# Mutational analysis of a minibinder against a CULT domain-containing protein

The target is a CULT domain-containing protein.

Target sequence: MKNDKTQHKHDNEDGSPVALDHNDDLPATIVEPDTLSRLVPQLKNSKSLKETPRIICKACHFTITSPLFLISVGQSAYHVFTNPSGMTFDVQTFDIASGCIVSGTFTDHFSWFPGYQWQYAYCEGCGEHLGWHYKKGKEQDEGSAEGPRFFALITDHLTFQN

Starting binder sequence: MSEDEEELYDFDGLIIYYDKKTGKYQLEITQPRTRSRYPKRDIDIILKKLGLKQNEDGSLEVI

This is the structural model for those sequences.
Amino acid sequence: MKNDKTQHKHDNEDGSPVALDHNDDLPATIVEPDTLSRLVPQLKNSKSLKETPRIICKACHFTITSPLFLISVGQSAYHVFTNPSGMTFDVQTFDIASGCIVSGTFTDHFSWFPGYQWQYAYCEGCGEHLGWHYKKGKEQDEGSAEGPRFFALITDHLTFQN
Amino acid sequence: MSEDEEELYDFDGLIIYYDKKTGKYQLEITQPRTRSRYPKRDIDIILKKLGLKQNEDGSLEVI
Repeated sequence: MKNDKTQHKHDNEDGSPVALDHNDDLPATIVEPDTLSRLVPQLKNSKSLKETPRIICKACHFTITSPLFLISVGQSAYHVFTNPSGMTFDVQTFDIASGCIVSGTFTDHFSWFPGYQWQYAYCEGCGEHLGWHYKKGKEQDEGSAEGPRFFALITDHLTFQN
Repeated sequence: MSEDEEELYDFDGLIIYYDKKTGKYQLEITQPRTRSRYPKRDIDIILKKLGLKQNEDGSLEVI
């Protein structure tokens, strides 16, 4: 086949970021879908002194975020994405990840979330790559101080504490 | 916490508590590191999740 080698090179168009269907396989999760429904009533019905649930860096245990910060982006808080190099990530999306340090300029290059630019997010404690910080693109020019932002964090790099 | 304060939430040094003397919820940042980790946007998000908003005097009001 004269296109065999060329077809493989040209067919490596998975350089385009494509969100995978969430239901192909259940993604590995750090926060299970019903966790918030169990936690919020408990917090409201009793004193929650020093028992705020935490999600920590698996490598260094630095506090990264909380199940309370889990949000849906698009239709789910749980996503499976494959980058242009063919690496697949199970991620969960959070509106706050105070233990992350973000760096680099925002880019829309291969963004997994349409309309969002991203930069890398790292653990403040040890520098482990934990995921990506997203913000709405530059076409947010309504004079709003800030558009929507969120973190997509790699579940395999995190663990739940308590 | 004094005996007149009831700590309700602790987000790694971002503390929300009820002050019995004033009858108001209050927010306190106990460490300089915590202050840099929680910009106002994130504080407002946390408060909204808890059914609270911050008044101009820094006290918290139930929504």

Every structure and binding effect described here is a computational prediction, not a measurement.

## 1. Tyr9→Glu/Arg37→Asn/Ile45→Trp

After Tyr9→Glu/Arg37→Asn/Ile45→Trp, the predicted interface is far less stable than that of the starting design, which remains the baseline. Originally, binder Tyr9 rests against target Leu43, binder Arg37 hydrogen-bonds to target Ser98, and binder Ile45 meets target Ile96. The candidate alters strand, loop and helix contacts together and has no reliable bound structure, so no single mutation can be blamed.

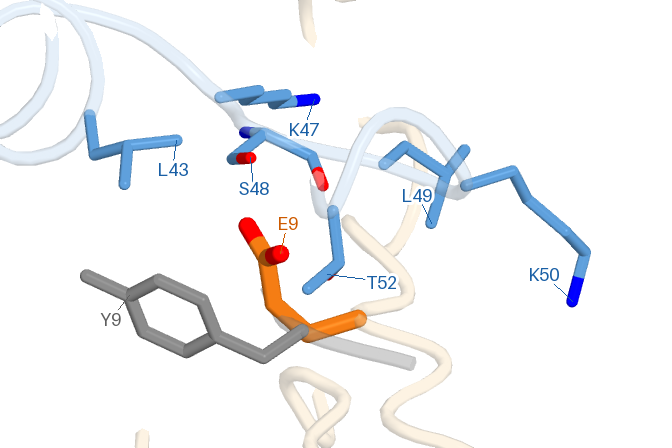
Tyr9→Glu laid onto the earlier pose, with the old side chain gray, the new one orange, and target residues including Leu43, Leu49 and Thr52 blue. These views use one predicted model apiece and draw its polar contacts as dashes; the text follows the consensus of the predictions, so the two can differ.

## 2. Arg41→Tyr

The Arg41→Tyr mutant looks like a step backward in predicted binding. Arg41, in the binder helix, lies against target Glu146 and Arg149. Tyrosine avoids the like charge near Arg149 and still touches that residue, but gives up Glu146. The binder's first strand also rearranges its contacts, losing the backbone hydrogen bond from Asp10 to target Thr52. These losses may outweigh any relief from repulsion.

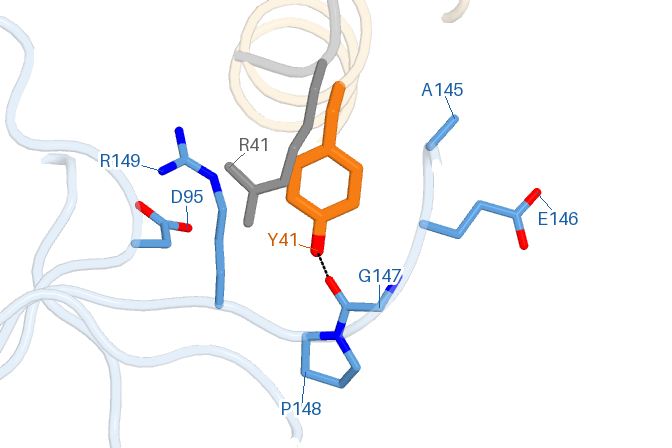
Arg41→Tyr with target Asp95, Glu146 and Arg149.

## 3. Ile45→Phe

For Ile45→Phe, computed binding shows a large loss relative to the baseline. Ile45 in the binder helix sits against target Ile96, whereas the phenylalanine candidate cannot be placed with confidence. Both side chains are hydrophobic, which suggests that shape matters here: a rigid aromatic ring may not fit where a compact, branched group does.

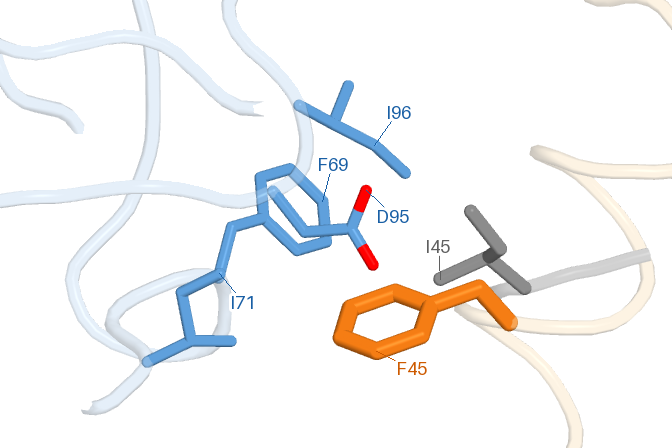
Ile45→Phe with target Phe69, Ile71, Asp95 and Ile96.

## 4. Leu8→His

Leu8→His is expected to leave binding about unchanged, and it is not retained. Leu8, on the binder's first strand, only grazes target Ser48 and Leu49, and histidine is similarly peripheral beside target Leu49 and Lys50. A salt bridge from binder Arg33 to target Glu124 disappears without evident cost.

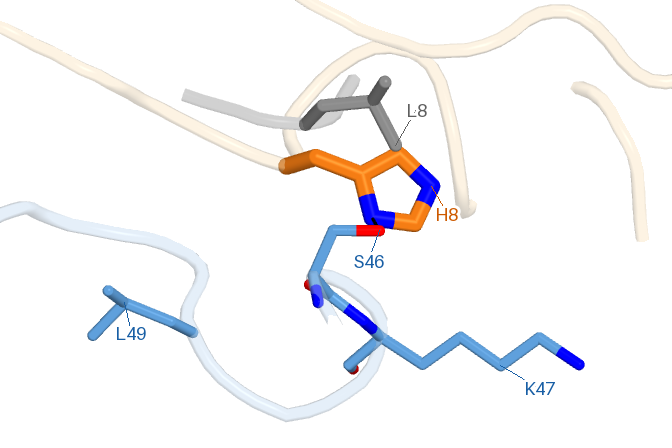
Leu8→His with target Ser46, Lys47 and Leu49.

## 5. Arg41→Gly

After Arg41→Gly, the modelled interface is less stable. Glycine has no side chain to replace arginine's packing against target Glu146 and Arg149, and it generally destabilizes helices. As with tyrosine, binder Asp10 loses its backbone hydrogen bond to target Thr52, and binder Phe11 leaves target Leu68. Both replacements suggest that Arg41 helps seat the binder as a whole.

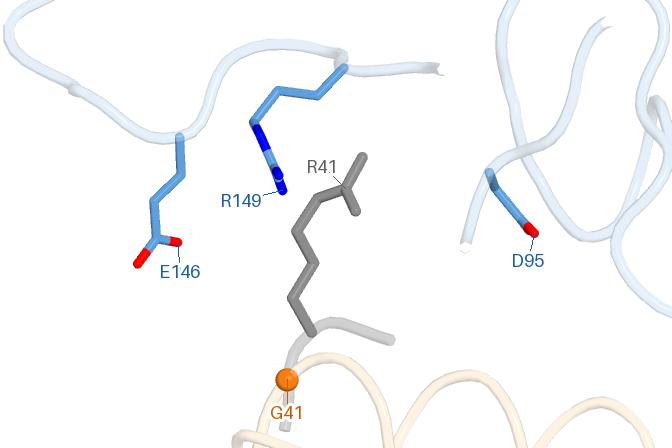
Arg41→Gly with target Asp95, Glu146 and Arg149.

## 6. Phe11→Leu/Arg37→Lys/Leu50→Ala

The Phe11→Leu/Arg37→Lys/Leu50→Ala mutant appears to be a setback in predicted binding. On the binder strand, Leu11 keeps target Thr52 and Phe69 but no longer reaches Leu68. In the loop, Lys37 touches target Ser98 without arginine's hydrogen bonds, and in the helix, Ala50 gives up a marginal contact with target Lys44. Each mutation trims an interaction, so the loss may be cumulative.

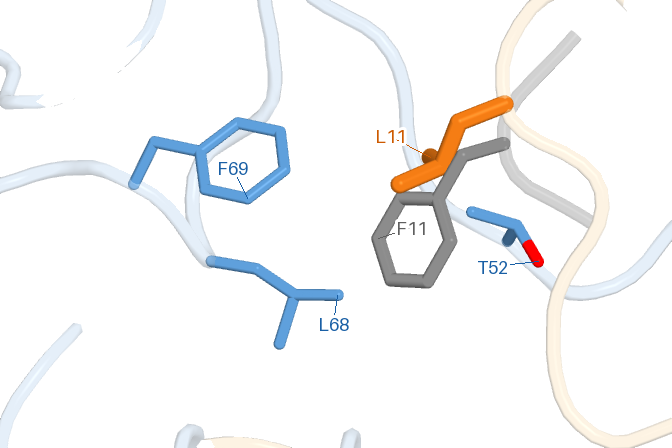
Phe11→Leu with target Thr52, Leu68 and Phe69.

## 7. Asp10→Ser/Phe11→Trp

For Asp10→Ser/Phe11→Trp, computed binding falls below the baseline. The binder shifts, and its Trp11 spreads over target Arg54, Thr63, Thr65, Ser66 and Phe69 while leaving Thr52 and Leu68. Binder Ser10 lacks the earlier backbone hydrogen bond to target Thr52, and binder Tyr9 leaves target Leu43. The larger ring's broad footprint apparently fails to compensate, although the two mutations are not tested separately.

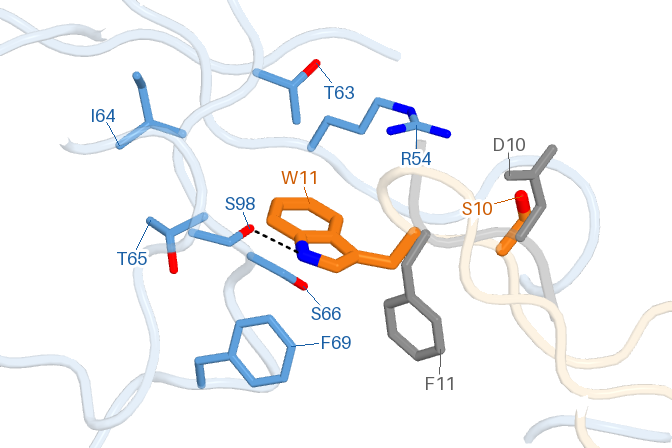
Asp10→Ser/Phe11→Trp with target Arg54, Thr63, Thr65, Ser66 and Phe69.

## 8. Asp42→Leu/Leu50→Ala

Asp42→Leu/Leu50→Ala is expected to weaken binding greatly. In the baseline helix, Asp42 contacts target Ile96 and Leu50 brushes target Lys44. Leucine might seem a natural partner for isoleucine, yet no dependable complex emerges. Leu50→Ala still allows a bound structure in candidate 6, which casts suspicion on Asp42→Leu without isolating it. The contacts do not explain why aspartate would be preferred.

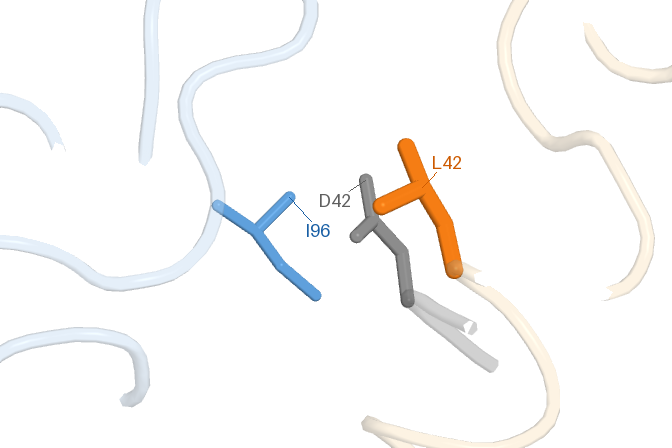
Asp42→Leu with target Ile96.

## 9. Asp42→Phe/Ile46→Tyr

After Asp42→Phe/Ile46→Tyr, the predicted interface is far less stable, with no well-defined binding mode. Both original helix residues contact target Ile96, and binder Ile46 also meets target Phe69. Two aromatic replacements plausibly crowd this helix face, echoing the result for Ile45→Phe.

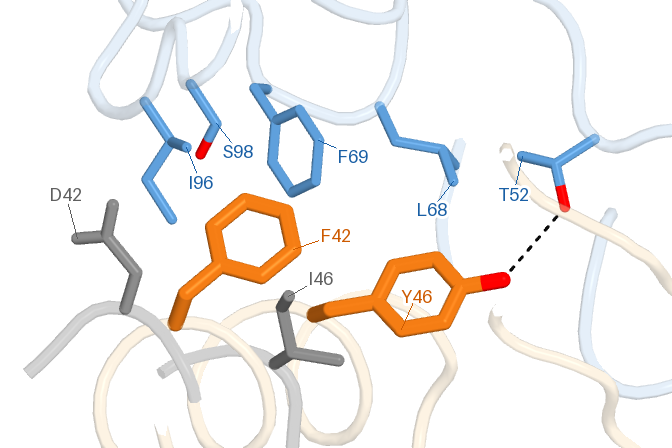
Asp42→Phe/Ile46→Tyr with target Leu68, Phe69, Ile96 and Ser98.

## 10. Tyr9→Phe/Thr34→Ser/Ser36→Arg

The Tyr9→Phe/Thr34→Ser/Ser36→Arg mutant looks like an improvement in predicted binding and becomes the baseline. The binder shifts, and its residue 9, now lacking a hydroxyl, exchanges target Leu43 for Leu68. In the binder loop, Arg36 forms a salt bridge with target Glu124 where serine had no lasting contact, while position 34 stays unengaged.

Binder Phe11 also trades target Leu68 for Arg54, Thr63 and Thr65, and binder Arg41 no longer has the charge of target Arg149 close by. Better strand packing and the new charge pair may both contribute, but their effects cannot be separated.

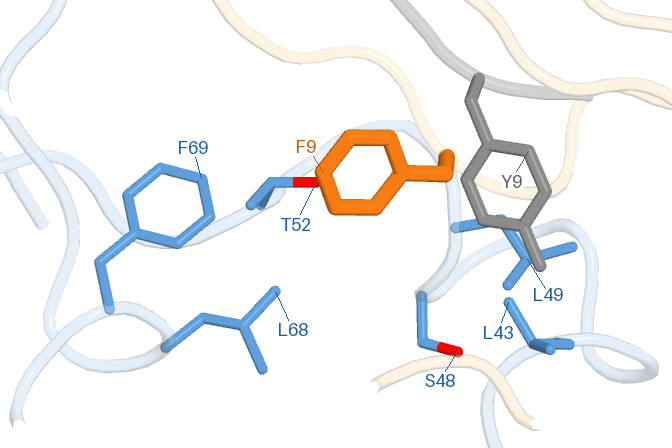
Tyr9→Phe with target Leu43, Thr52, Leu68 and Phe69.

## 11. Tyr38→Lys/Asp42→Leu/Lys49→Tyr

For Tyr38→Lys/Asp42→Leu/Lys49→Tyr, computed binding drops far below the new baseline, and the binder finds no convincing placement. In the baseline helix, Lys49 lies along target Leu68 and Phe69, hydrogen-bonds to the Leu68 backbone and pairs with target Asp95. Tyrosine cannot supply that positive charge. However, binder Tyr38 and Asp42, which touch target Ser98 and Ile96 respectively, change too, so the cause remains open.

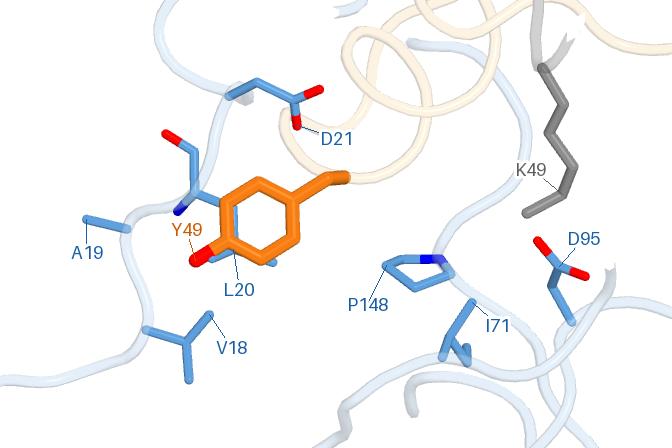
Lys49→Tyr laid onto the earlier pose, with target residues including Ile71, Asp95 and Pro148.

## 12. Glu7→Ile/Asp12→Asn/Arg36→Ser

Glu7→Ile/Asp12→Asn/Arg36→Ser is expected to weaken binding. Binder position 7 remains peripheral. Loop residue 12, formerly just grazing target Ser98, gains hydrogen bonds to it and to the backbone of target Thr63. Against this, binder Ser36 cannot keep the salt bridge to target Glu124, and binder Leu50 leaves target Leu43. Removing the arginine may contribute, and the added hydrogen bonds do not rescue the combination.

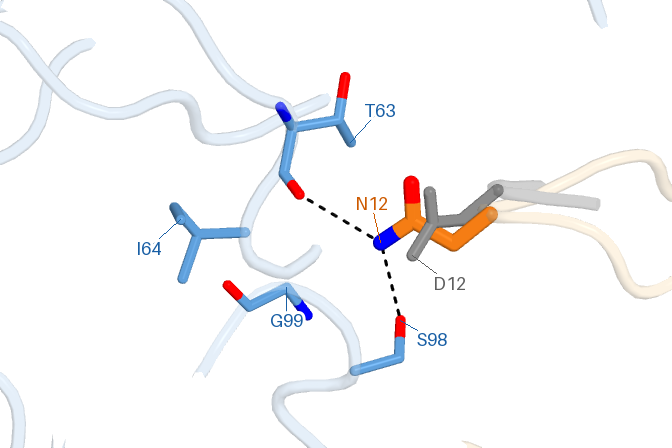
Asp12→Asn with target Thr63, Ile64, Ser98 and Gly99.

## 13. Glu7→Lys/Arg35→Gly

After Glu7→Lys/Arg35→Gly, the modelled interface is about as stable as before, and the baseline stands. Binder residue 7 only skims the target loop around Leu49 with either charge, and binder residue 35 has no persistent partner as arginine or glycine. Binder Asp10 comes near the like-charged target Glu51 and binder Leu50 leaves target Leu43, with little net effect.

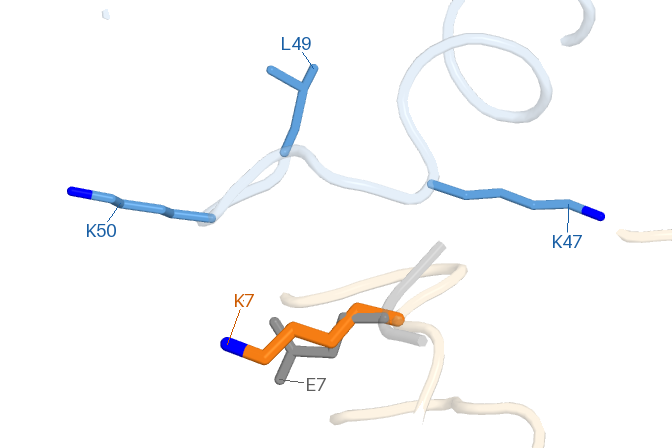
Glu7→Lys with target Lys47, Leu49 and Lys50.

## 14. Phe11→Asp/Asp12→Glu/Ile46→Glu

The Phe11→Asp/Asp12→Glu/Ile46→Glu mutant looks like a major step backward in the predictions, yielding no trustworthy complex. In the baseline, binder Phe11 covers a target patch that includes Thr52, Thr63 and Phe69, and binder Ile46 spans target Phe69 and Ile96. Carboxylates at these positions would probably be costly to bury. Asp12→Glu is chemically milder, but its share is unknown.

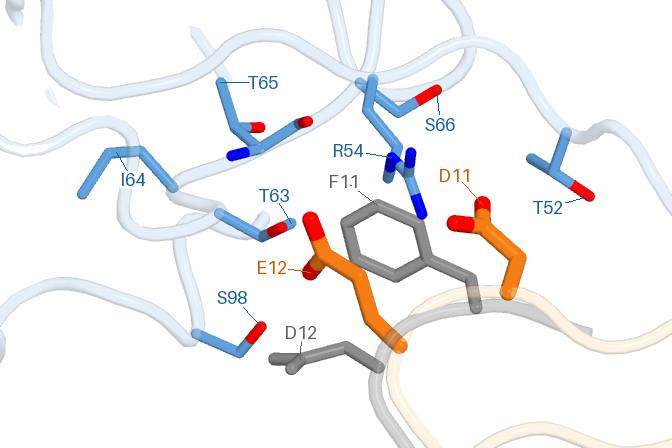
Phe11→Asp/Asp12→Glu laid onto the earlier pose, with target Thr52, Arg54, Thr63 and Ser98.

## 15. Lys48→Leu

For Lys48→Leu, computed binding is on a par with the baseline, which is kept. Neither side chain engages the target steadily from this helix position. The salt bridge between binder Arg36 and target Glu124 is lost, which cautions against attributing the outcomes of candidates 10 and 12 to that pair alone.

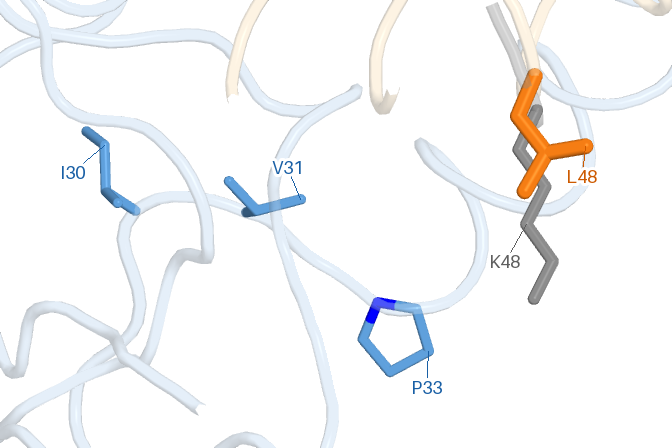
Lys48→Leu with target Ile30, Val31 and Pro33.

## 16. Pro32→Arg/Arg35→Lys

Pro32→Arg/Arg35→Lys is expected to strengthen binding, and both mutations are carried forward. These previously unengaged loop positions make only glancing contact, Arg32 with target Ser98 and Lys35 with target Glu124. Their neighbors gain hydrogen bonds: binder Arg33 and Arg36 to the backbones of target His61 and Ser98 respectively, and binder Ser34 to target Glu124.

Meanwhile, binder Tyr38 leaves target Ser98, and binder Lys49 loses its hydrogen bond to target Leu68. Removing proline's backbone constraint may let the loop fit better, although neither mutation is isolated.

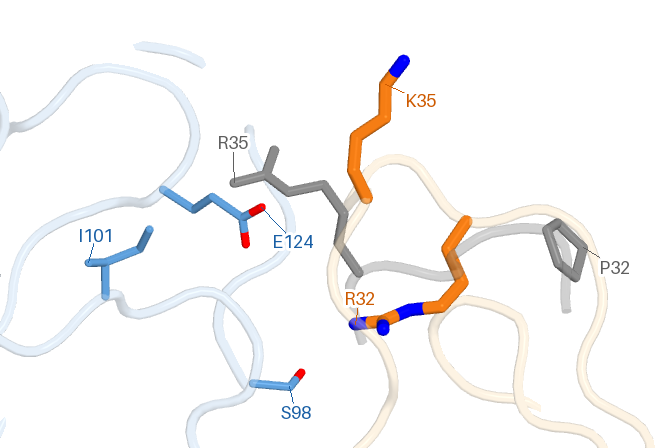
Pro32→Arg/Arg35→Lys with target Ser98, Ile101 and Glu124.

## 17. Ile29→Glu

After Ile29→Glu, the predicted interface is more stable, and the mutation joins the baseline. Position 29, on the binder's third strand, has no sustained target contact before or after. Elsewhere, binder Asp12 gains a salt bridge with target Arg54 and binder Tyr38 returns to target Ser98, while binder Arg33 loses its bond to target His61. The benefit seems indirect, and the contacts do not reveal how it is transmitted.

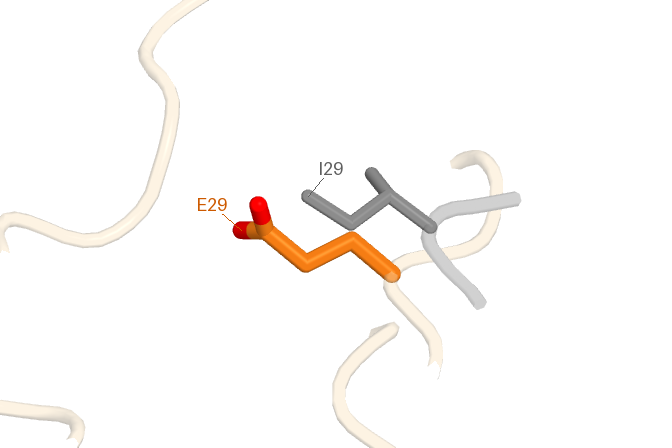
Ile29→Glu, with no target residue near enough to be drawn.

## 18. Leu50→Tyr

The Leu50→Tyr mutant looks roughly neutral for predicted binding and is not adopted. Leucine in the binder helix only brushes target Ser37, whereas tyrosine hydrogen-bonds to the backbone of target Leu43. Binder Glu6 also gains contact with target Lys47, but binder Asp10 approaches the like-charged target Glu51. These changes may cancel, or each may simply be small.

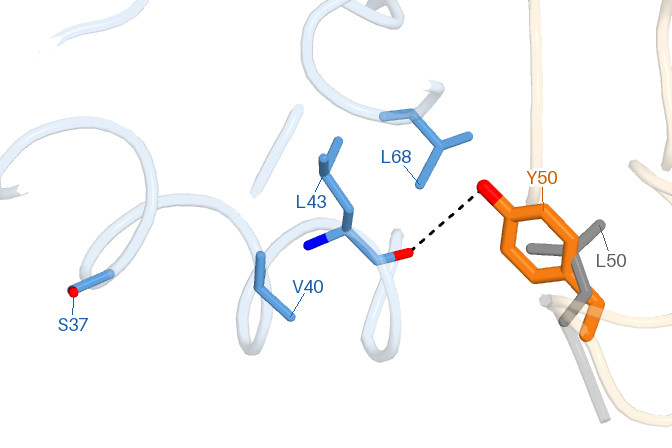
Leu50→Tyr with target Ser37, Val40, Leu43 and Leu68.

## Final design and target preferences

The best design is candidate 17, which carries Tyr9→Phe/Ile29→Glu/Pro32→Arg/Thr34→Ser/Arg35→Lys/Ser36→Arg. Its predicted binding is far better than that of the starting design, and its interface is modelled with confidence.

Final binder sequence: MSEDEEELFDFDGLIIYYDKKTGKYQLEETQRRSKRRYPKRDIDIILKKLGLKQNEDGSLEVI

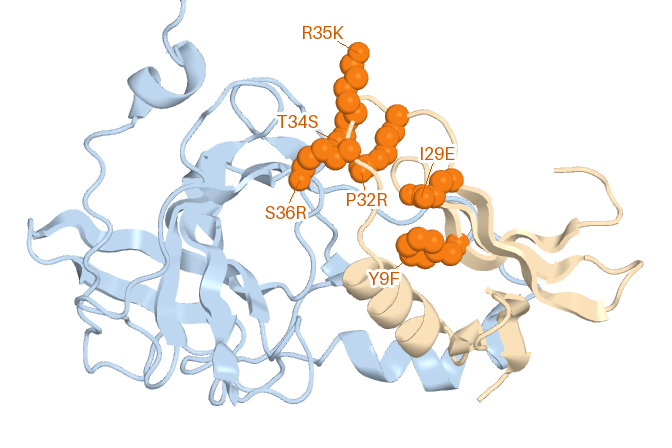
The final complex, with the target pale blue, the binder pale orange, and side chains that differ from the start as orange spheres.

On the binder's first strand, the predictions favor phenylalanines at positions 9 and 11, covering the surface around target Thr52 and Phe69. Between them, binder Asp10 pairs its backbone with that of target Thr52, and nearby binder Asp12 complements target Arg54.

In the binder helix, they favor compact, branched side chains at Ile45 and Ile46, together with Asp42, against the patch formed by target Phe69 and Ile96. Long basic residues flank this core: binder Lys49 pairs with target Asp95, and binder Arg41 hydrogen-bonds to the backbones of target Asp95 and Arg149 despite the latter's like charge.

In the binder loop, they favor hydrogen-bond donors. Ser34 and Arg36 engage target Glu124, and Arg36 also reaches the backbones of target Ser98 and Cys100. Binder Glu29 appears to help from outside the interface.

The predictions argue against aromatic bulk at binder position 45 and against replacing Arg41. Less certainly, because the mutations come in combination, they disfavor large hydrophobic residues at 42, tyrosine at 46 or 49, acids at 9, 11 or 46, and resizing Phe11. The mutations examined at peripheral positions 7, 8, 48 and 50 offer no predicted gain.